Q: The target is ribonuclease HI from Enterobacteriaceae: MKMVKIYSTGGCDAATREGSAEIVLECEGKIKYLTFSYSDTTANRCILHGLIDGVNCLKKPCNVELISSCELGVKKAQKGKGVNVDLHQELCGILIKKECEYSFSVMHGEGDILNAFIRKHRTKR

The starting nanobody is: QLQLVESGGGLVQAGGSMRLSCAASRNIEFLVVGWHRQAPGKQRELVAKIFLYYIEYADSVKGRFTISRDNTKNTVYLQMNSLKVEDTAVYYCAARDILSLELYWGQGTQVTVSS

The predicted pose of the binder on its target:
Amino acid sequence: MKMVKIYSTGGCDAATREGSAEIVLECEGKIKYLTFSYSDTTANRCILHGLIDGVNCLKKPCNVELISSCELGVKKAQKGKGVNVDLHQELCGILIKKECEYSFSVMHGEGDILNAFIRKHRTKR
Amino acid sequence: QLQLVESGGGLVQAGGSMRLSCAASRNIEFLVVGWHRQAPGKQRELVAKIFLYYIEYADSVKGRFTISRDNTKNTVYLQMNSLKVEDTAVYYCAARDILSLELYWGQGTQVTVSS
Repeated sequence: MKMVKIYSTGGCDAATREGSAEIVLECEGKIKYLTFSYSDTTANRCILHGLIDGVNCLKKPCNVELISSCELGVKKAQKGKGVNVDLHQELCGILIKKECEYSFSVMHGEGDILNAFIRKHRTKR
Repeated sequence: QLQLVESGGGLVQAGGSMRLSCAASRNIEFLVVGWHRQAPGKQRELVAKIFLYYIEYADSVKGRFTISRDNTKNTVYLQMNSLKVEDTAVYYCAARDILSLELYWGQGTQVTVSS
């Protein structure tokens, strides 16, 4: 199976609860950039929605590396707990449906670097 | 498989200038390249790093040091101006490949600032 890397960054205005995600899918050097908007959300939920939307783009079974710059509550969600367990369950469900193997990777403390990488591809569609 | 080769170190008088070079064995577009330094008896510390439009400096070097890159030569530079004795250290180039997330280190180059 091919390795696909899905990079997700997101943000949300806490007062309005409007948010967005920007993602990059990378496979064998080929890049796809996508952006999404969400309502009534949080920053971590936007990142998770971006990962879900990225996996939805996959047409074949892949090995998927899911990349963010912050913890998404993965450990809590594996125990059926946490405020974002619903989205983790959705993400795992779509990965199973698409017959993908997956892992999470966190670029701790490197949000600006991840943002620069993703945003470099805004002009490559 | 990435090789990093530092050059440009040596002895300089306080108030002087020096430029370090870090040559990479391949394209640097998706490399986060940084300079770190380690003075005798101290922990290694970040001096500066660069990735695309993002640049970061340690507070102790802001306004005196400038990091830059030349993609045609696969090289990152550290221009060090207004050097102080406390800038004396071994300077290491480091690169993280954002696609593989692997971290690579150079061998280091000595910078000695004399009063």

A: All structures and binding effects here are computed predictions that only experiments could confirm.

Q: Numbering each chain sequentially, the first trial is Ile98→Lys in the binder's CDR3. What happens?

A: Ile98 rests against target Met107 and Phe117, with a backbone hydrogen bond to Tyr7. The edit is predicted to impair binding, so the starting design remains the current lead. The variant cannot be placed reliably; a charge probably suits this hydrophobic patch poorly.

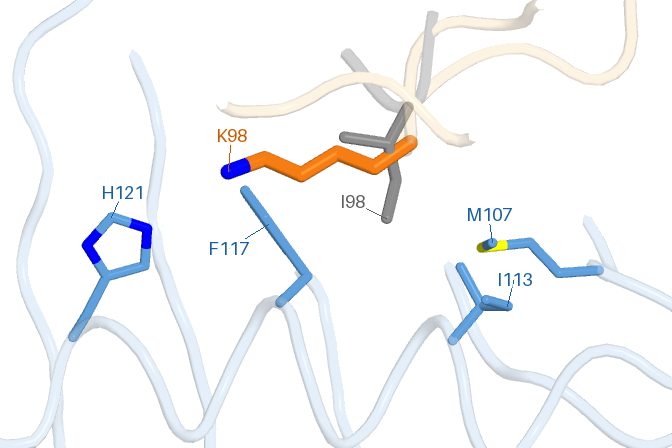
Ile98→Lys is overlaid on the earlier pose, with the old side chain gray, the new one orange, and target Met107, Ile113, Phe117 and His121 blue. Here and below, any dashes link polar atoms that lie close in one sampled model; the text goes by what most predictions agree on, which may be fewer bonds.

Q: What about Leu52→Ile in CDR2?

A: Leu52 touches target Ala116 and Lys120. The variant scores level with the current lead and is not kept. Isoleucine touches only Lys120, suggesting that the Ala116 contact matters little.

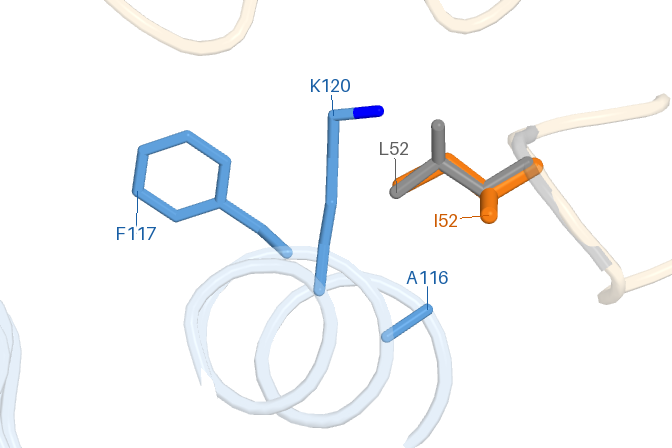
Leu52→Ile is shown with target Ala116, Phe117 and Lys120.

Q: And Phe30→Tyr in CDR1?

A: Phe30 lies against Phe117, Lys120 and His121 on a target helix. The predicted effect is positive, making this the current lead. Tyrosine preserves those contacts and adds a hydrogen bond to His121, the likely source of the gain.

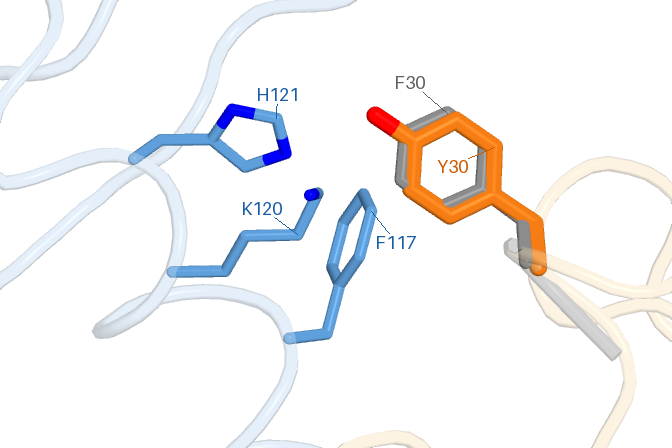
Phe30→Tyr is shown with target Phe117, Lys120 and His121.

Q: How does Leu52→Glu/Tyr53→Asp fare in CDR2?

A: Leu52 meets target Ala116 and Lys120, while Tyr53 has no consistent partner. The pair is superior by the score and is carried forward. Glu52 lies against target Lys120 and forms a salt bridge with it, and Asp53 forms one with Arg119. Matching these positive charges probably helps, though neither edit can be credited alone.

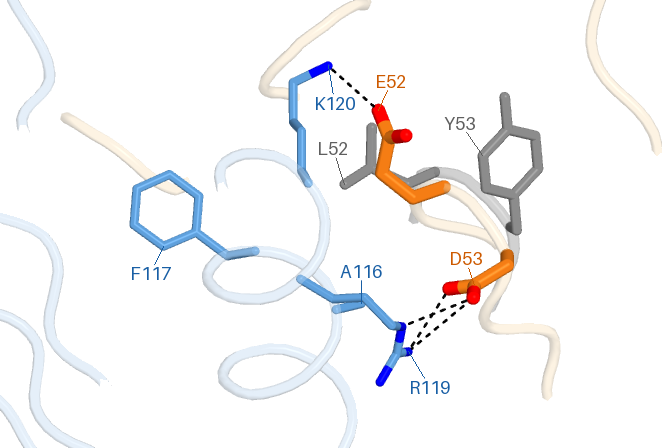
Leu52→Glu/Tyr53→Asp appears beside target Ala116, Phe117, Arg119 and Lys120.

Q: What does Glu29→Gly/Leu99→Arg do?

A: In CDR1, Glu29 touches target Lys120 and forms a salt bridge with it. In CDR3, Leu99 contacts target Glu26 and Phe117, with a backbone hydrogen bond to Lys5. The predicted effect is neutral, and neither edit is kept. Gly29 only grazes Lys120, Arg99 retains just the backbone bond, and binder Ile98 loses its bond to target Tyr7. The contacts do not explain why these losses are tolerated.

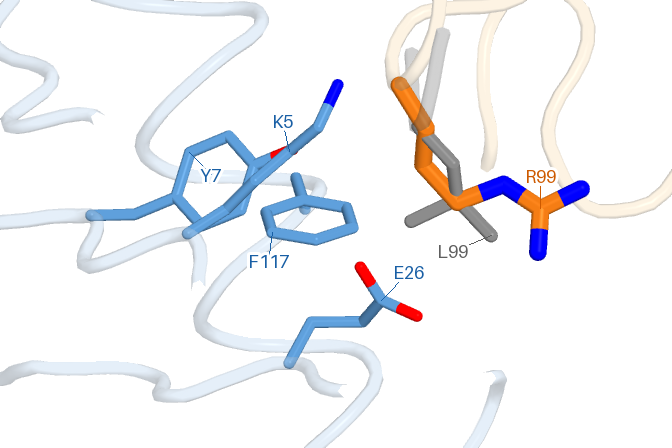
Leu99→Arg appears beside target Lys5, Tyr7, Glu26 and Phe117.

Q: And Ile55→Arg/Ile98→Phe?

A: Ile55, in CDR2, has no stable contact, while Ile98 touches target Met107 and Phe117 and has its backbone bond to Tyr7. The pair scores about even with the current lead, which stands. Arg55 finds no partner. Phe98 spreads across target Tyr7, Met107, Ile113 and Phe117 but lacks the hydrogen bond, so gain and loss may cancel.

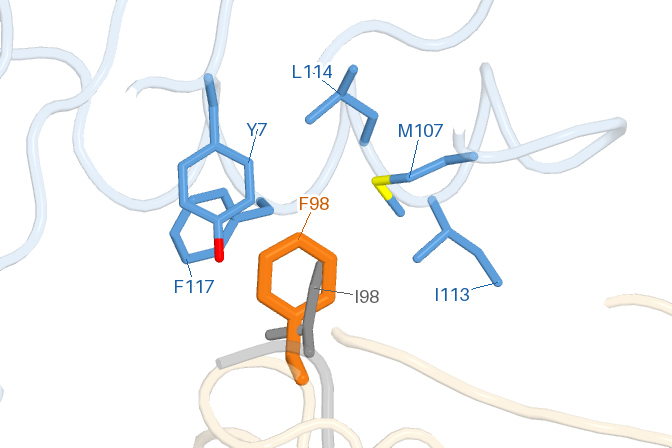
Ile98→Phe is drawn with target Tyr7, Met107, Ile113, Leu114 and Phe117.

Q: What comes of Tyr54→Leu in CDR2?

A: Tyr54 leans on target Asp112 and Ile113. Leucine is inferior by the score and is dropped. It reaches both residues plus Ala116, while binder Ile98 shifts from target Met107 to Ile113. The contacts give no clear cause, though a flat ring may fit better here.

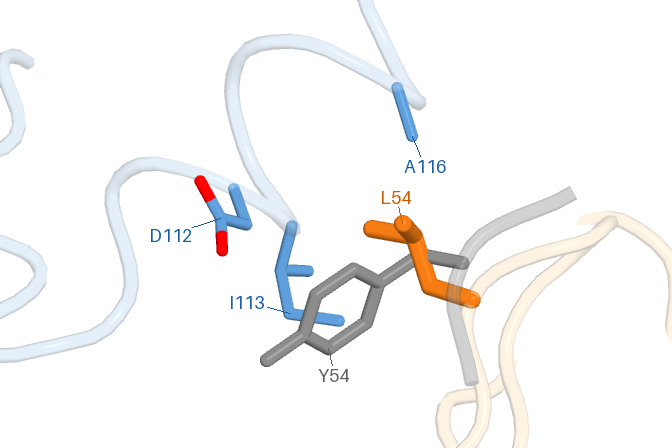
Tyr54→Leu is drawn with target Asp112, Ile113 and Ala116.

Q: And Phe51→Leu in the same loop?

A: Phe51 covers target Ile113, Ala116 and Phe117. The variant scores far below the current lead and is discarded. No dependable pose emerges, but the result suggests that hydrophobicity without the ring's size and shape is insufficient.

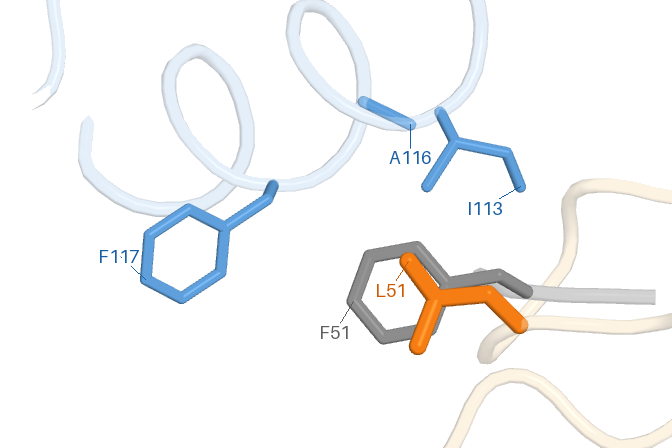
Phe51→Leu is shown with target Ile113, Ala116 and Phe117.

Q: How about Tyr30→Phe/Glu52→Gln?

A: Tyr30 contacts target Phe117, Lys120 and His121, hydrogen bonding to the last, and Glu52 pairs with target Lys120. The predicted effect is strongly negative, so the current lead stays. The variant's placement is uncertain. Removing both the hydroxyl and the charge plausibly costs the hydrogen bond and salt bridge, but this trial cannot separate their shares.

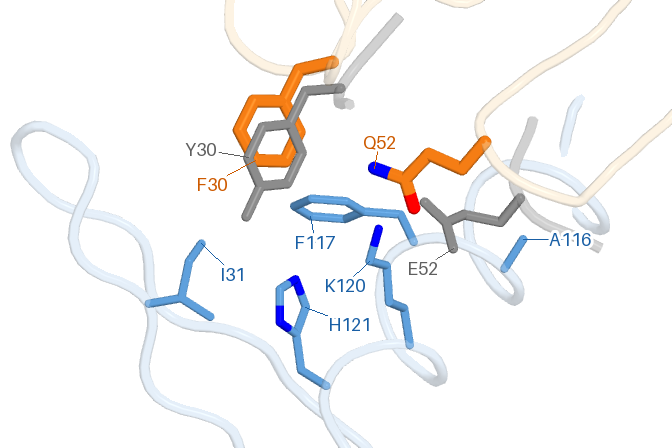
Tyr30→Phe/Glu52→Gln appears with target Ile31, Ala116, Phe117, Lys120 and His121.

Q: What happens with Phe51→Asn?

A: The original ring sits on target Ile113, Ala116 and Phe117. This edit is predicted to impair binding greatly and is not kept. There is no trustworthy pose, but a small polar amide probably cannot cover that nonpolar surface.

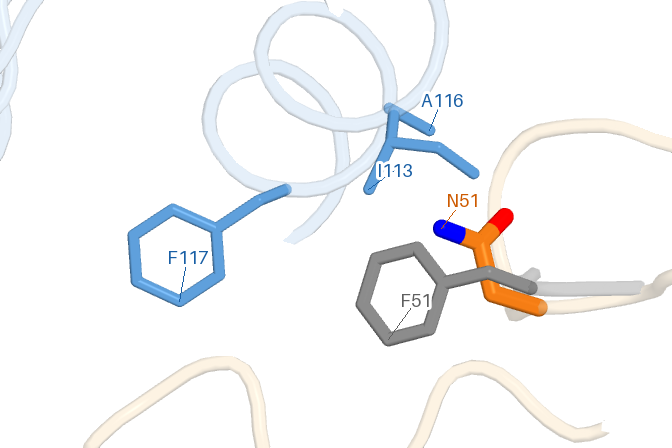
Phe51→Asn is overlaid on the earlier pose beside target Ile113, Ala116 and Phe117.

Q: And Leu101→Arg in CDR3?

A: Leu101 only brushes Glu65 on a target strand. The variant scores above the current lead and replaces it. Arg101 forms a salt bridge with Glu65. That apparently outweighs both the nearby positive charge of target Lys5 and the loss of binder Ile98's backbone bond to target Tyr7.

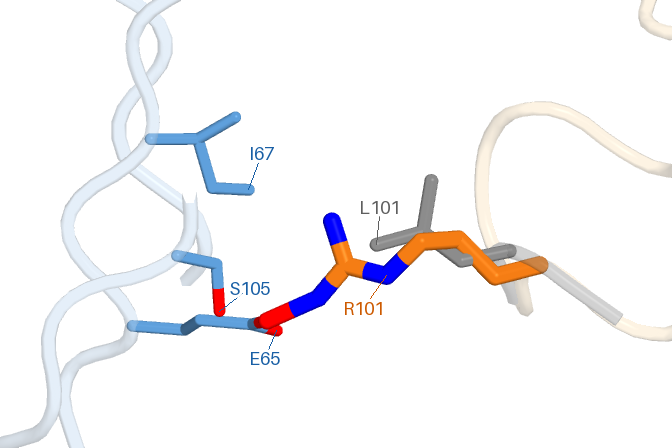
Leu101→Arg is shown with target Glu65, Ile67 and Ser105.

Q: What does Ile98→Phe do by itself?

A: In the current lead, Ile98 touches only target Phe117. The edit is predicted to improve binding and is carried forward. The larger ring reaches target Tyr7, Met107 and Ile113 as well. Unlike in the paired trial, there is no backbone bond left to lose, which may explain why broader packing now pays off, although that trial also changed binder position 55.

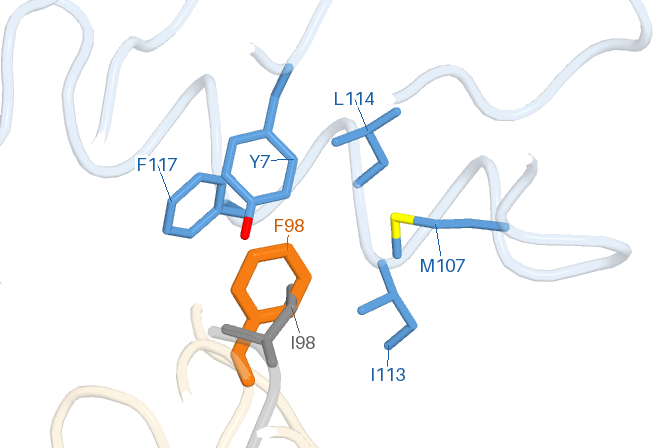
Ile98→Phe appears beside target Tyr7, Met107, Ile113, Leu114 and Phe117.

Q: How does Tyr30→Thr compare?

A: Tyr30 lies along target Phe117, Lys120 and His121, with its hydrogen bond to His121. Threonine scores below the current lead and is set aside. It merely skims Lys120, and binder Glu29 trades its packing and salt bridge with that lysine for a backbone hydrogen bond. Despite its hydroxyl, threonine seems too short to stand in for tyrosine.

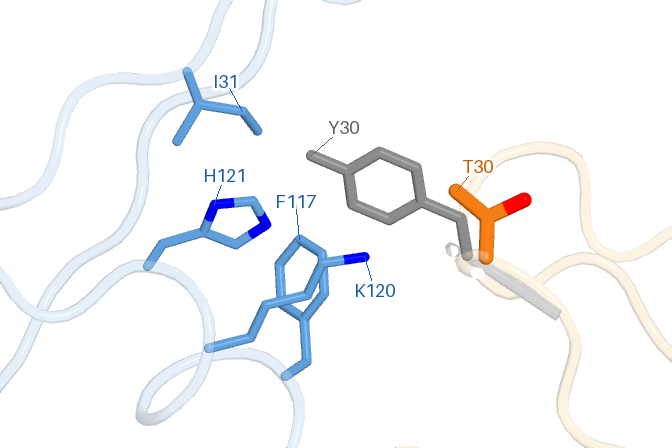
Tyr30→Thr is drawn with target Ile31, Phe117, Lys120 and His121.

Q: And Ile55→Arg alone?

A: Ile55 makes no lasting contact with the target. Predicted binding is essentially unchanged, so the current lead stands. Arginine also finds no partner, which suggests that this position lies outside the interface.

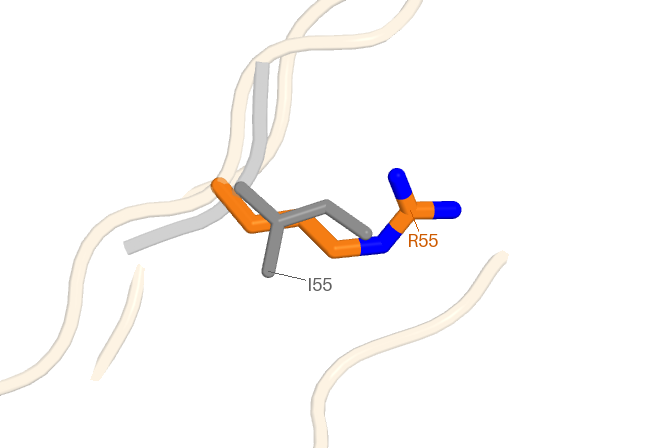
Ile55→Arg is shown with no target residue near enough to draw.

Q: What about Phe51→Lys?

A: Phe51 rests on target Ile113, Ala116 and Phe117. Lysine is far inferior by the score and is rejected. As with leucine and asparagine, no reliable pose results. Losing the ring is the likely common cause, perhaps compounded here by a charge on a hydrophobic surface.

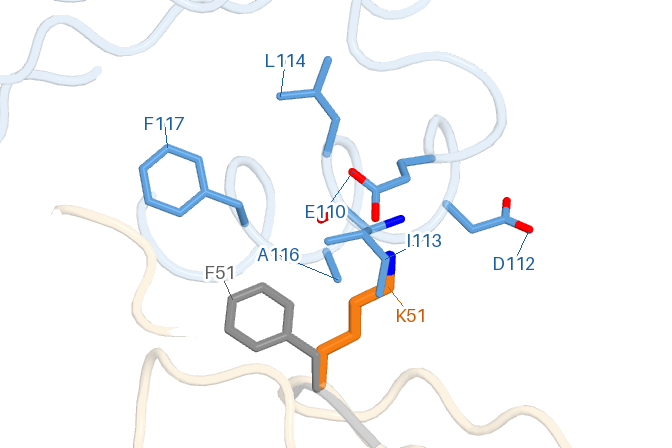
Phe51→Lys is overlaid on the earlier pose with target Glu110, Asp112, Ile113, Leu114, Ala116 and Phe117.

Q: And Tyr54→Arg?

A: Tyr54 contacts target Asp112 and Ile113. The predicted effect is negative, and tyrosine stays. Arginine only grazes those residues and Ala116. Elsewhere, binder Asp53 loses its salt bridge to target Arg119, and binder Glu29 its packing against target Lys120.

In return, binder Lys49 pairs with target Glu110 and touches Ile113, binder Phe98 gains a backbone bond to target Tyr7, and binder Arg101 is no longer close to target Lys5. These changes apparently do not compensate, and both replacements at position 54 point to a preference for the ring.

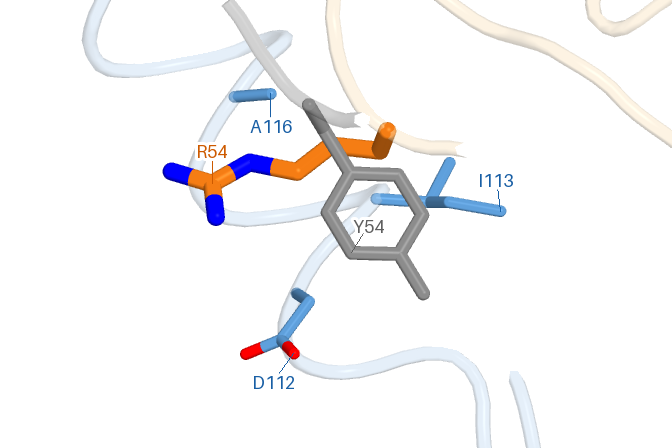
Tyr54→Arg is shown with target Asp112, Ile113 and Ala116.

Q: Which design ranks best overall?

A: The one carrying Phe30→Tyr/Leu52→Glu/Tyr53→Asp/Ile98→Phe/Leu101→Arg scores far above the start and has a confidently predicted interface. Its sequence is: QLQLVESGGGLVQAGGSMRLSCAASRNIEYLVVGWHRQAPGKQRELVAKIFEDYIEYADSVKGRFTISRDNTKNTVYLQMNSLKVEDTAVYYCAARDFLSRELYWGQGTQVTVSS

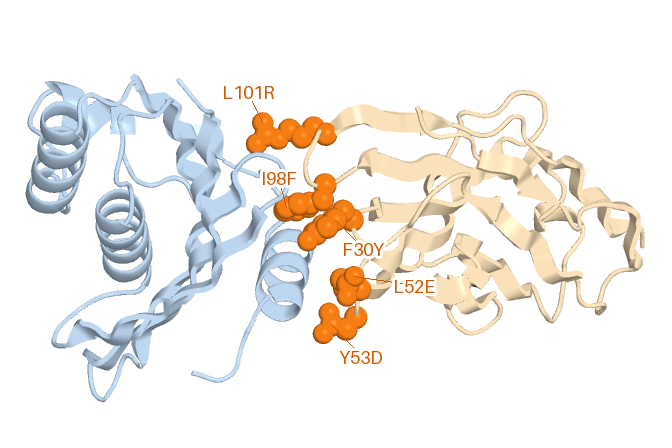
The whole final complex shows the target in pale blue and the binder in pale orange, with side chains that differ from the start as orange spheres.

Q: What does this target want from a binder?

A: The predictions favor aromatic side chains against the target's helical surface around Ile113, Ala116 and Phe117. Binder Phe51 is the least tolerant of the single replacements tried. Beside it, Tyr54 covers target Asp112 and Ile113, Phe98 extends the packing to target Tyr7 and Met107, and Tyr30 combines a ring with a hydrogen bond to target His121.

Around that core, they favor complementary charges: acidic residues at binder positions 52 and 53 facing target Lys120 and Arg119, and arginine at binder position 101 facing target Glu65. Binder position 55 appears indifferent to arginine, and the paired edits at 29 and 99 are tolerated. The predictions argue against putting lysine into the hydrophobic patch at 51 or 98, giving up the rings at 30, 51 or 54, and removing the hydroxyl at 30 together with the charge at 52.